The target was an N-acetyltransferase domain-containing protein from Paenibacillus.

Target sequence: MLIRTALISDSHEISRLSGELGYAAEASQMAERLRDLTEQRDNIVYVADSGNQLLGWIHAQVRVLVEAPRFVEITGLVVDSAHRGEGIGRQLIAQTEVWAAQSGFTKLRVRTNQKRSDAVQFYNRLGFVLVKSQHVLDKSIE

Starting binder sequence: SENIDKLIAKLIVESVKELMEALGIDDLNDIGIQETDNGDNSYTITLIDRNGKKLASAWFQVDPDADDDDEDDSYIIKLIN

All structures and binding outcomes described here were computed rather than measured.

The first design made the swap N29Y in a binder loop, where Asn29 formed a backbone hydrogen bond to the target's Thr5. Predicted binding was essentially unchanged, and the swap was not kept. Tyr29 preserved the bond and lay against the target's Thr5 and Ile44. A backbone bond can survive a change of side chain, and the ring's added contact apparently counted for little.

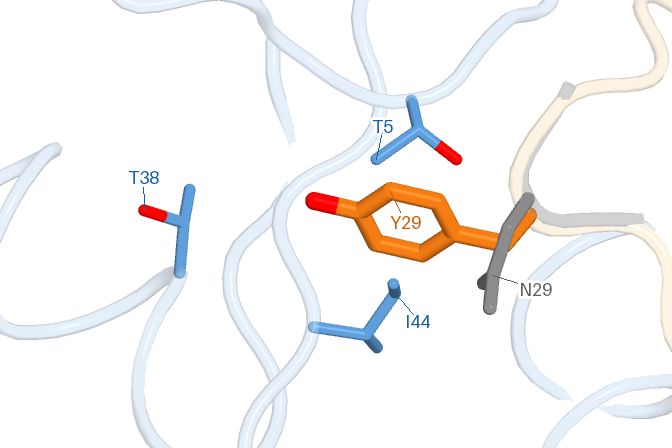
N29Y near the target's Thr5, Thr38 and Ile44, with the old side chain in gray, the new one in orange and target residues in blue. These views use one predicted model apiece and draw its polar contacts as dashes; the text goes by what most predictions agree on, which may be fewer bonds.

In the binder's first strand, I33Y replaced an isoleucine that rested against the target's Gln95 and shared a backbone hydrogen bond with its Ile3. This design ranked level with the starting binder, which remained the best design so far. Tyr33 kept both interactions, added contact with the target's Ile3 and Gln91, and hydrogen-bonded to the Gln91 backbone, while the binder's Asp5 settled against the target's Arg125. These additions did not account for the flat result.

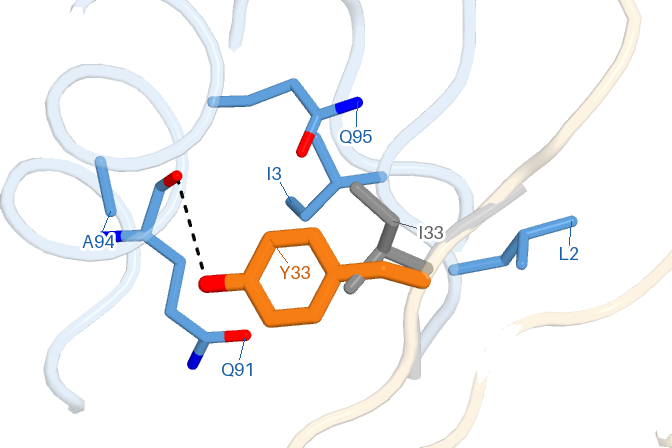
I33Y with the target's Ile3, Gln91 and Gln95.

D26N removed the charge from a binder loop residue that only grazed the target's Gln102. It made no appreciable difference to predicted binding and was set aside. Asn26 remained just as peripheral, suggesting that the charge mattered little this far out.

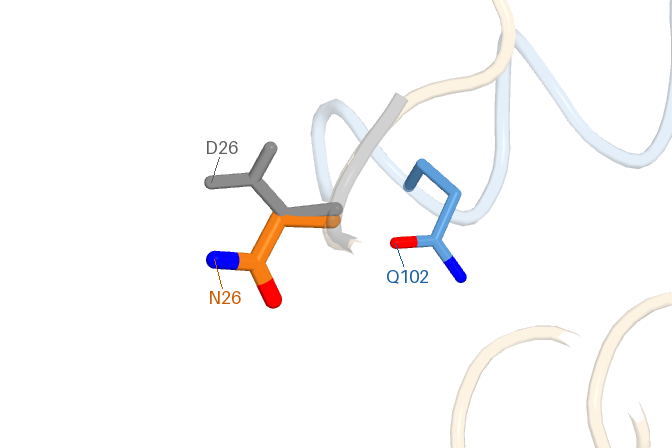
D26N beside the target's Gln102.

Q34N shortened a glutamine in the binder's first strand that had only faint contact with the target's Met1 and Leu2. Predicted binding was reduced. Asn34 gained a hydrogen bond to the Met1 backbone, so the contacts did not explain the decline. Asparagine is generally less suited to strands than glutamine, which may have outweighed the new bond.

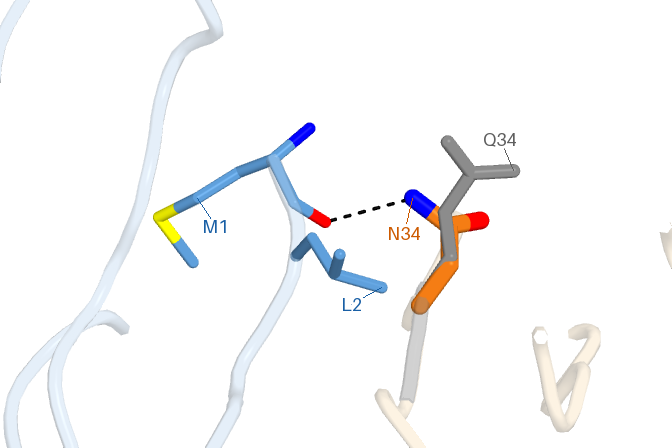
Q34N next to the target's Met1 and Leu2.

The swap I12D introduced an acid into the binder's first helix, where Ile12 sat against the target's Ala94. The design ranked far lower, and the binder could no longer be placed reliably on the target. There were thus no new contacts to interpret, but an alanine methyl group offers a carboxylate nothing to compensate for the loss of surrounding water.

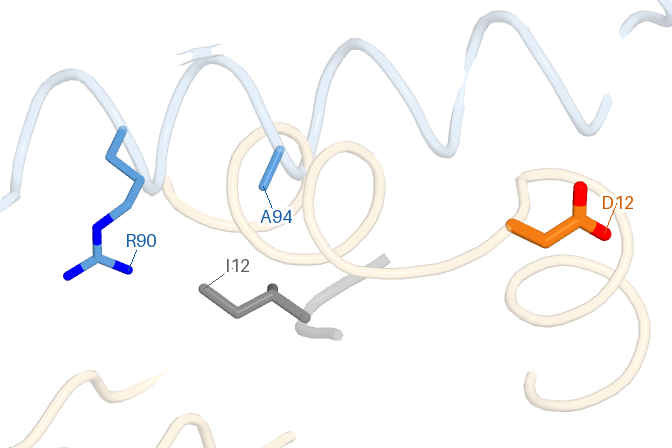
I12D laid onto the earlier design's pose, near the target's Arg90 and Ala94.

E35L altered a residue in the binder's first strand that formed a salt bridge with the target's Arg90 and leaned on its Gln91. Predicted binding improved, making this the best design so far and the basis for the following swaps. Leu35 gave up the salt bridge but stayed against Gln91, and the binder's Asp5, already paired with the target's Arg125, now engaged Arg90 as well. The arginine therefore still had a partner, while leucine probably suited the nonpolar stretch of the Gln91 side chain better than an acid did.

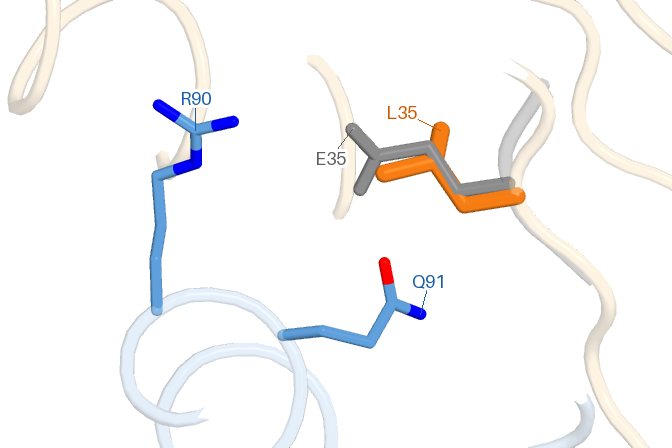
E35L with the target's Arg90 and Gln91.

D5W placed a tryptophan in the binder's first helix, at the aspartate that now bridged the target's Arg90 and Arg125. The swap was computed to be strongly unfavorable. Trp5 lay along Arg125, but both salt bridges disappeared and the binder's Ala9 lost contact with Arg90. An aromatic ring can stack with arginine, yet here that seemed a poor substitute for charge pairing.

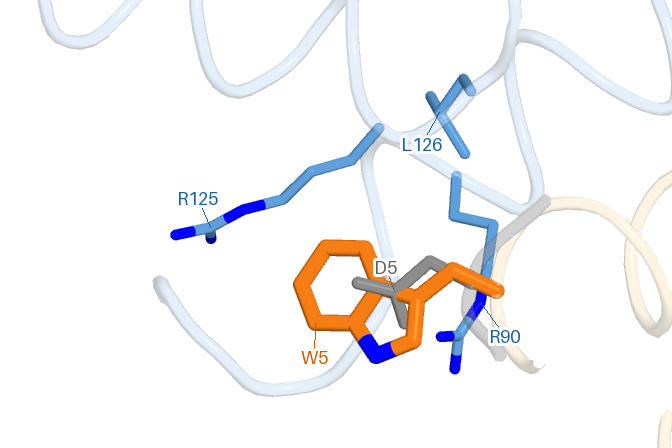
D5W among the target's Arg90, Arg125 and Leu126.

D5Y exchanged the same arginine-bridging aspartate for tyrosine. Predicted binding was greatly reduced. Tyr5 rested against the target's Arg125 and could form no salt bridge. Since the binder's Ala9 kept its contact this time, the missing negative charge was the likelier cause of both declines.

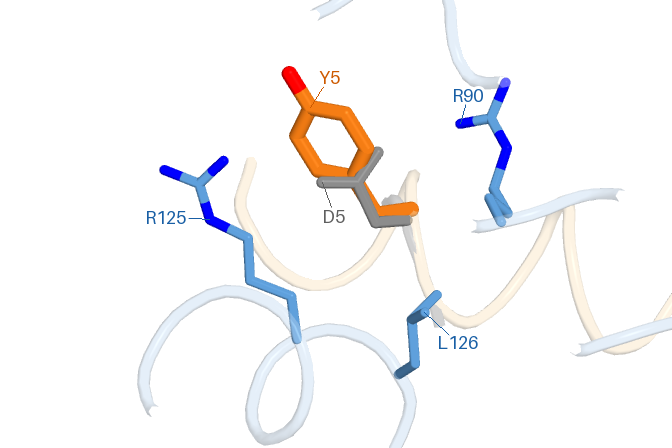
D5Y among the target's Arg90, Arg125 and Leu126.

With I12K, the binder's isoleucine facing the target's Ala94 became a long, positively charged residue. This design fell far below the best design so far, and its placement on the target was uncertain. Lysine, like aspartate, would have brought a charge to a nonpolar contact, and the target's nearby Arg90 may also have repelled it.

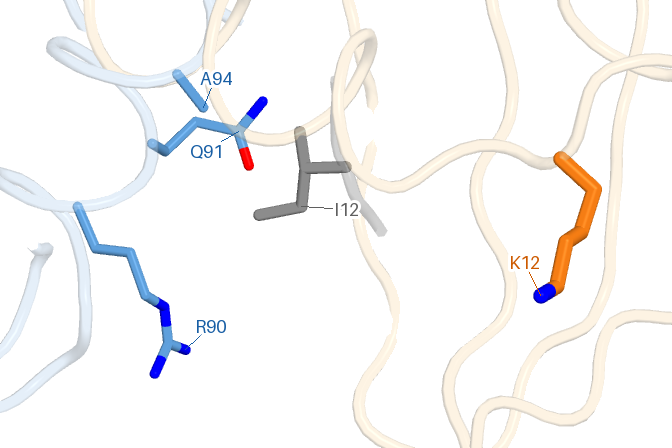
I12K laid onto the earlier design's pose, near the target's Arg90, Gln91 and Ala94.

K6E reversed a charge in the binder's first helix, where Lys6 touched the target's Gly127 and shared a backbone hydrogen bond with its Arg125. Predicted binding held steady, and lysine was retained. Glu6 preserved both interactions and also reached the target's Leu126, while the binder's Asn3 met Arg125 and hydrogen-bonded to its backbone. Tolerance of either charge suggested that position 6 contributed mainly through its main chain.

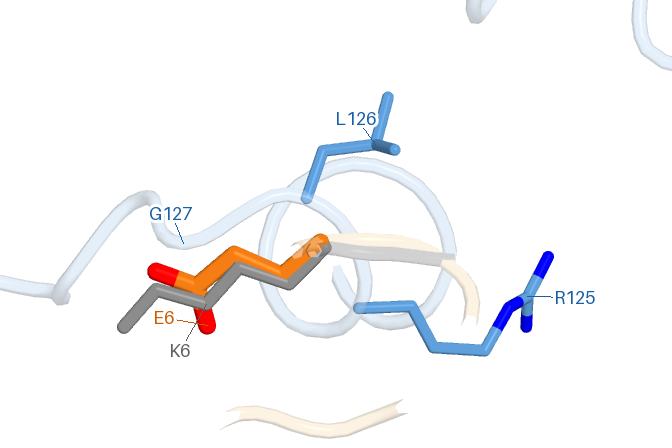
K6E beside the target's Arg125, Leu126 and Gly127.

D5E lengthened the binder's acid between the target's Arg90 and Arg125 by a methylene group. The design ranked about the same, so aspartate stayed. Glu5 held the salt bridge to Arg90 but lost the one to Arg125. Set against the aromatic swaps, this implied that an acid able to reach Arg90 was sufficient.

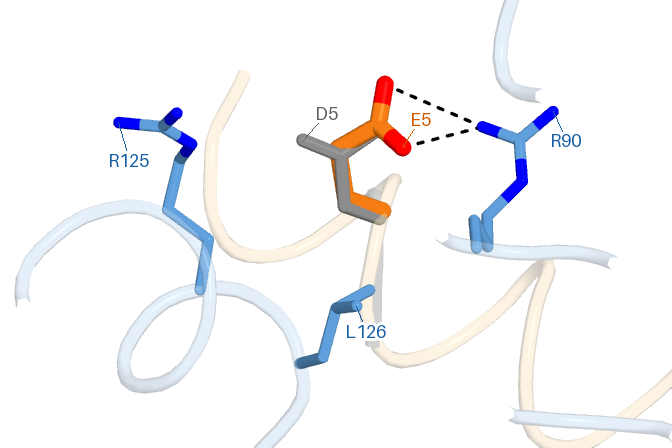
D5E with the target's Arg90, Arg125 and Leu126.

I12Q put a neutral, polar side chain in place of the binder's isoleucine against the target's Ala94. Predicted binding was sharply reduced, and no dependable arrangement of the complex emerged. Charge alone therefore could not explain the results at this position. Aspartate, lysine and glutamine all replaced a branched hydrocarbon with a polar-ended side chain, pointing to a need for hydrophobic contact.

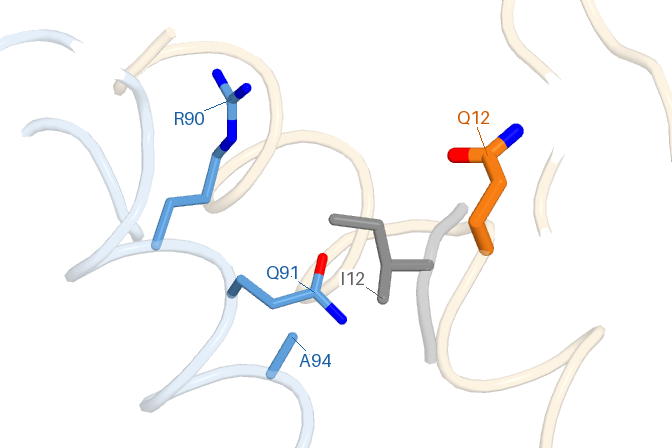
I12Q laid onto the earlier design's pose, near the target's Arg90, Gln91 and Ala94.

I33L moved the branch point of the binder's strand residue that contacted the target's Gln95 and paired with its Ile3 backbone. The change was computed to be unfavorable. Leu33 kept the backbone bond and nestled against Ile3, but lost touch with Gln95. Isoleucine and tyrosine had both reached that glutamine, so its loss was a plausible cause.

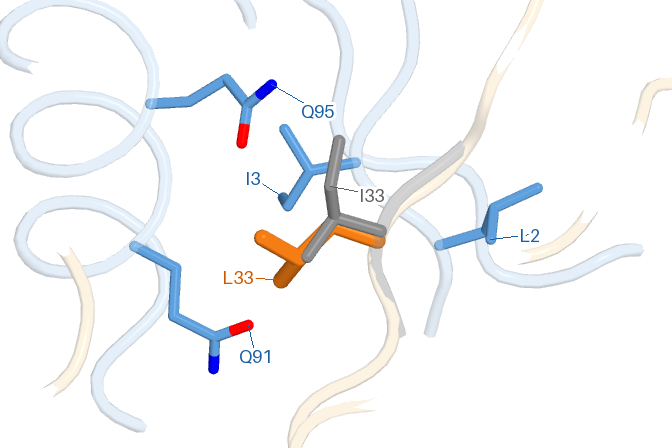
I33L with the target's Ile3, Gln91 and Gln95.

D5G removed the binder side chain that paired with the target's Arg90 and Arg125. The design ranked much lower, with no trustworthy position for the binder on the target. Bulk was evidently not the only problem with the aromatic swaps, as the smallest residue also fared badly. Glycine lacked the charge and may have loosened the helix as well.

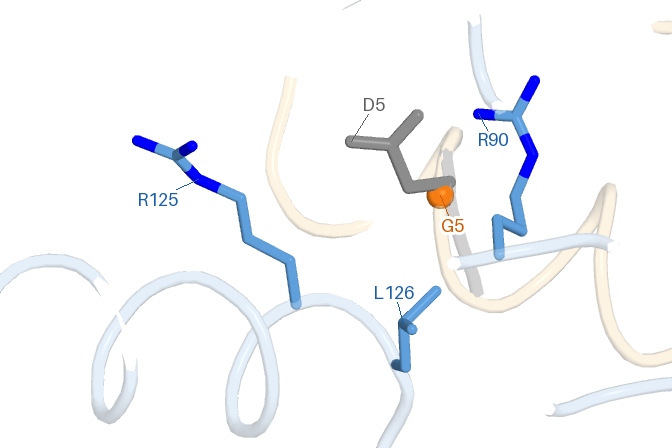
D5G near the target's Arg90, Arg125 and Leu126.

V13Y enlarged a valine in the binder's first helix that fitted against the target's Ala94, Glu97 and Val98. Predicted binding was reduced. Tyr13 still met Glu97 and Val98 and extended to the target's Ala101, but left Ala94. The ring was probably too large to sit where the compact valine had.

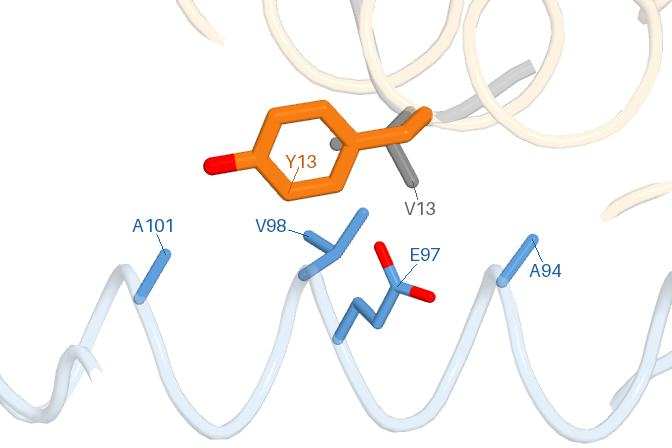
V13Y along the target's Ala94, Glu97, Val98 and Ala101.

V13M substituted a flexible hydrophobic chain for that valine among the target's Ala94, Glu97 and Val98. The computed effect was highly unfavorable. Met13 touched Glu97 and Val98, but lost Ala94 without gaining tyrosine's contact with Ala101. Hydrophobicity alone seemed insufficient, and both swaps suggested that the site preferred a short, branched shape.

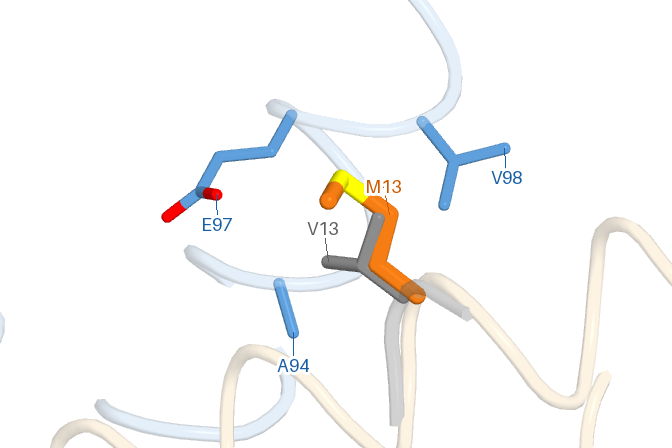
V13M along the target's Ala94, Glu97 and Val98.

Q34G stripped the side chain from the binder's strand glutamine that brushed the target's Met1 and Leu2. This design ranked below the best design so far. Gly34 had only marginal contact with those residues and the target's Gln91, which gave little explanation. Glycine, like asparagine, is a poor strand former, so both swaps may have unsettled the neighboring binder residues 33 and 35.

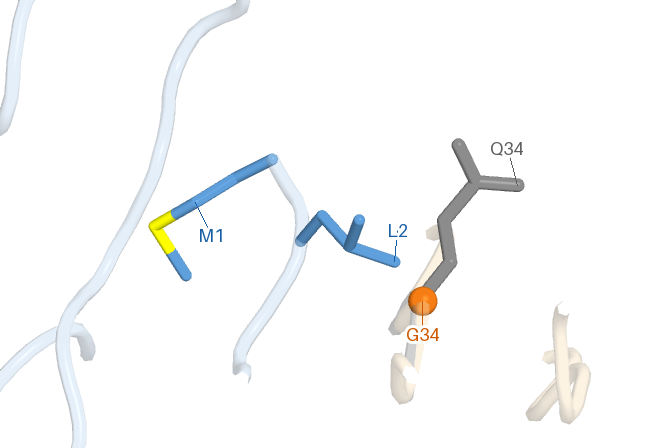
Q34G next to the target's Met1 and Leu2.

I33T introduced a hydroxyl group where the binder's isoleucine lay against the target's Gln95 and bonded to its Ile3 backbone. Predicted binding was improved, and this became the best design so far, carrying both E35L and I33T. Thr33 maintained the backbone pairing and formed a hydrogen bond to Gln95. Threonine shares isoleucine's strand-favoring branch near the backbone, and its hydroxyl was probably a better match for the glutamine amide.

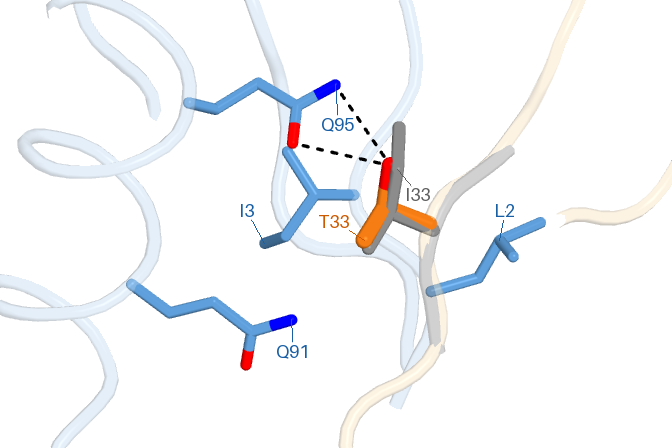
I33T with the target's Ile3, Gln91 and Gln95.

L28V shortened a binder loop residue that lightly touched the target's Thr5, Gln95 and Val98. The ranking was effectively unchanged, and the swap was not adopted. Val28 lodged against the target's Val98, Trp99 and Gln102, with a backbone hydrogen bond to Gln102. The binder's Asp27 also bonded to Gln102, and its Asn29 rested on the target's Thr5 and hydrogen-bonded to the target's Tyr46. However, the binder's Met20 lost contact with Gln102, and this loss or the cost of rearranging the loop may have offset the gains.

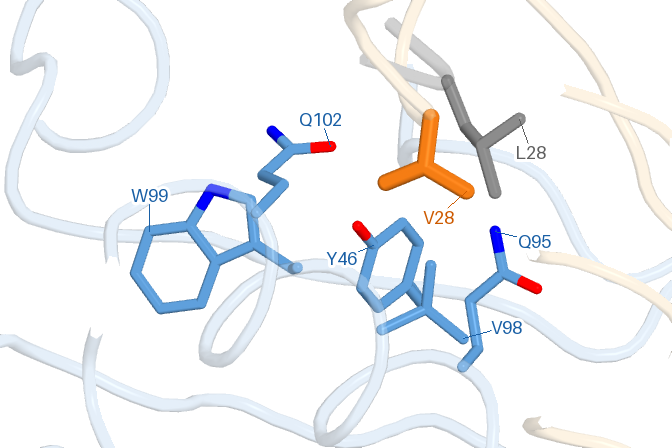
L28V among the target's Tyr46, Gln95, Val98, Trp99 and Gln102.

The best design overall combined E35L and I33T. It ranked far higher than the starting binder, and its interface was predicted with confidence.

Final binder sequence: SENIDKLIAKLIVESVKELMEALGIDDLNDIGTQLTDNGDNSYTITLIDRNGKKLASAWFQVDPDADDDDEDDSYIIKLIN

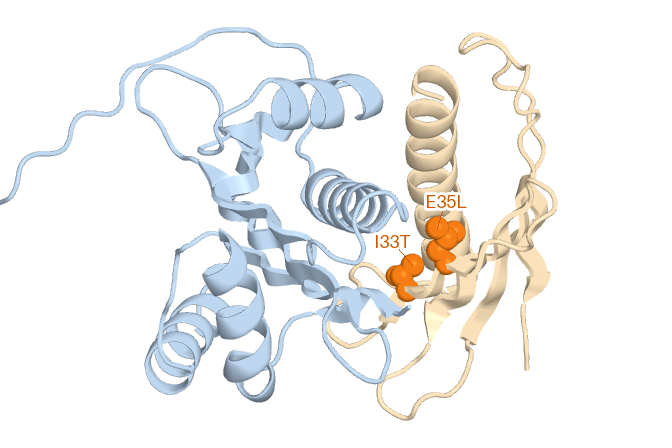
The final complex, with the target in pale blue, the binder in pale orange and the side chains that differ from the start as orange spheres.

The predictions favored a binder that laid a helix along the target's helical surface and paired a strand with the target's Ile3. On the binder helix, position 5 needed an acid, either aspartate or glutamate, within reach of the target's Arg90, and aromatic residues or glycine were costly there. Position 12 favored hydrophobic isoleucine against the target's Ala94 over every polar or charged alternative tried. Position 13 favored compact valine among the target's Ala94, Glu97 and Val98 over longer side chains. The binder's Ile8, Ala9, Val16, Met20 and Ile48 supplied further nonpolar contact, although none was varied.

On the binder strand, the predictions favored threonine at position 33, hydrogen-bonded to the target's Gln95, and leucine at position 35, against the target's Gln91, with Arg90 left to the acid at position 5. They argued against leucine at position 33 and against poor strand formers at position 34. Binder positions 6, 26, 28 and 29 tolerated the swaps tried, but extra contacts at these edges brought no predicted gain. Computed binding depended more on matching charge, shape and polarity at the central positions than on touching more of the target.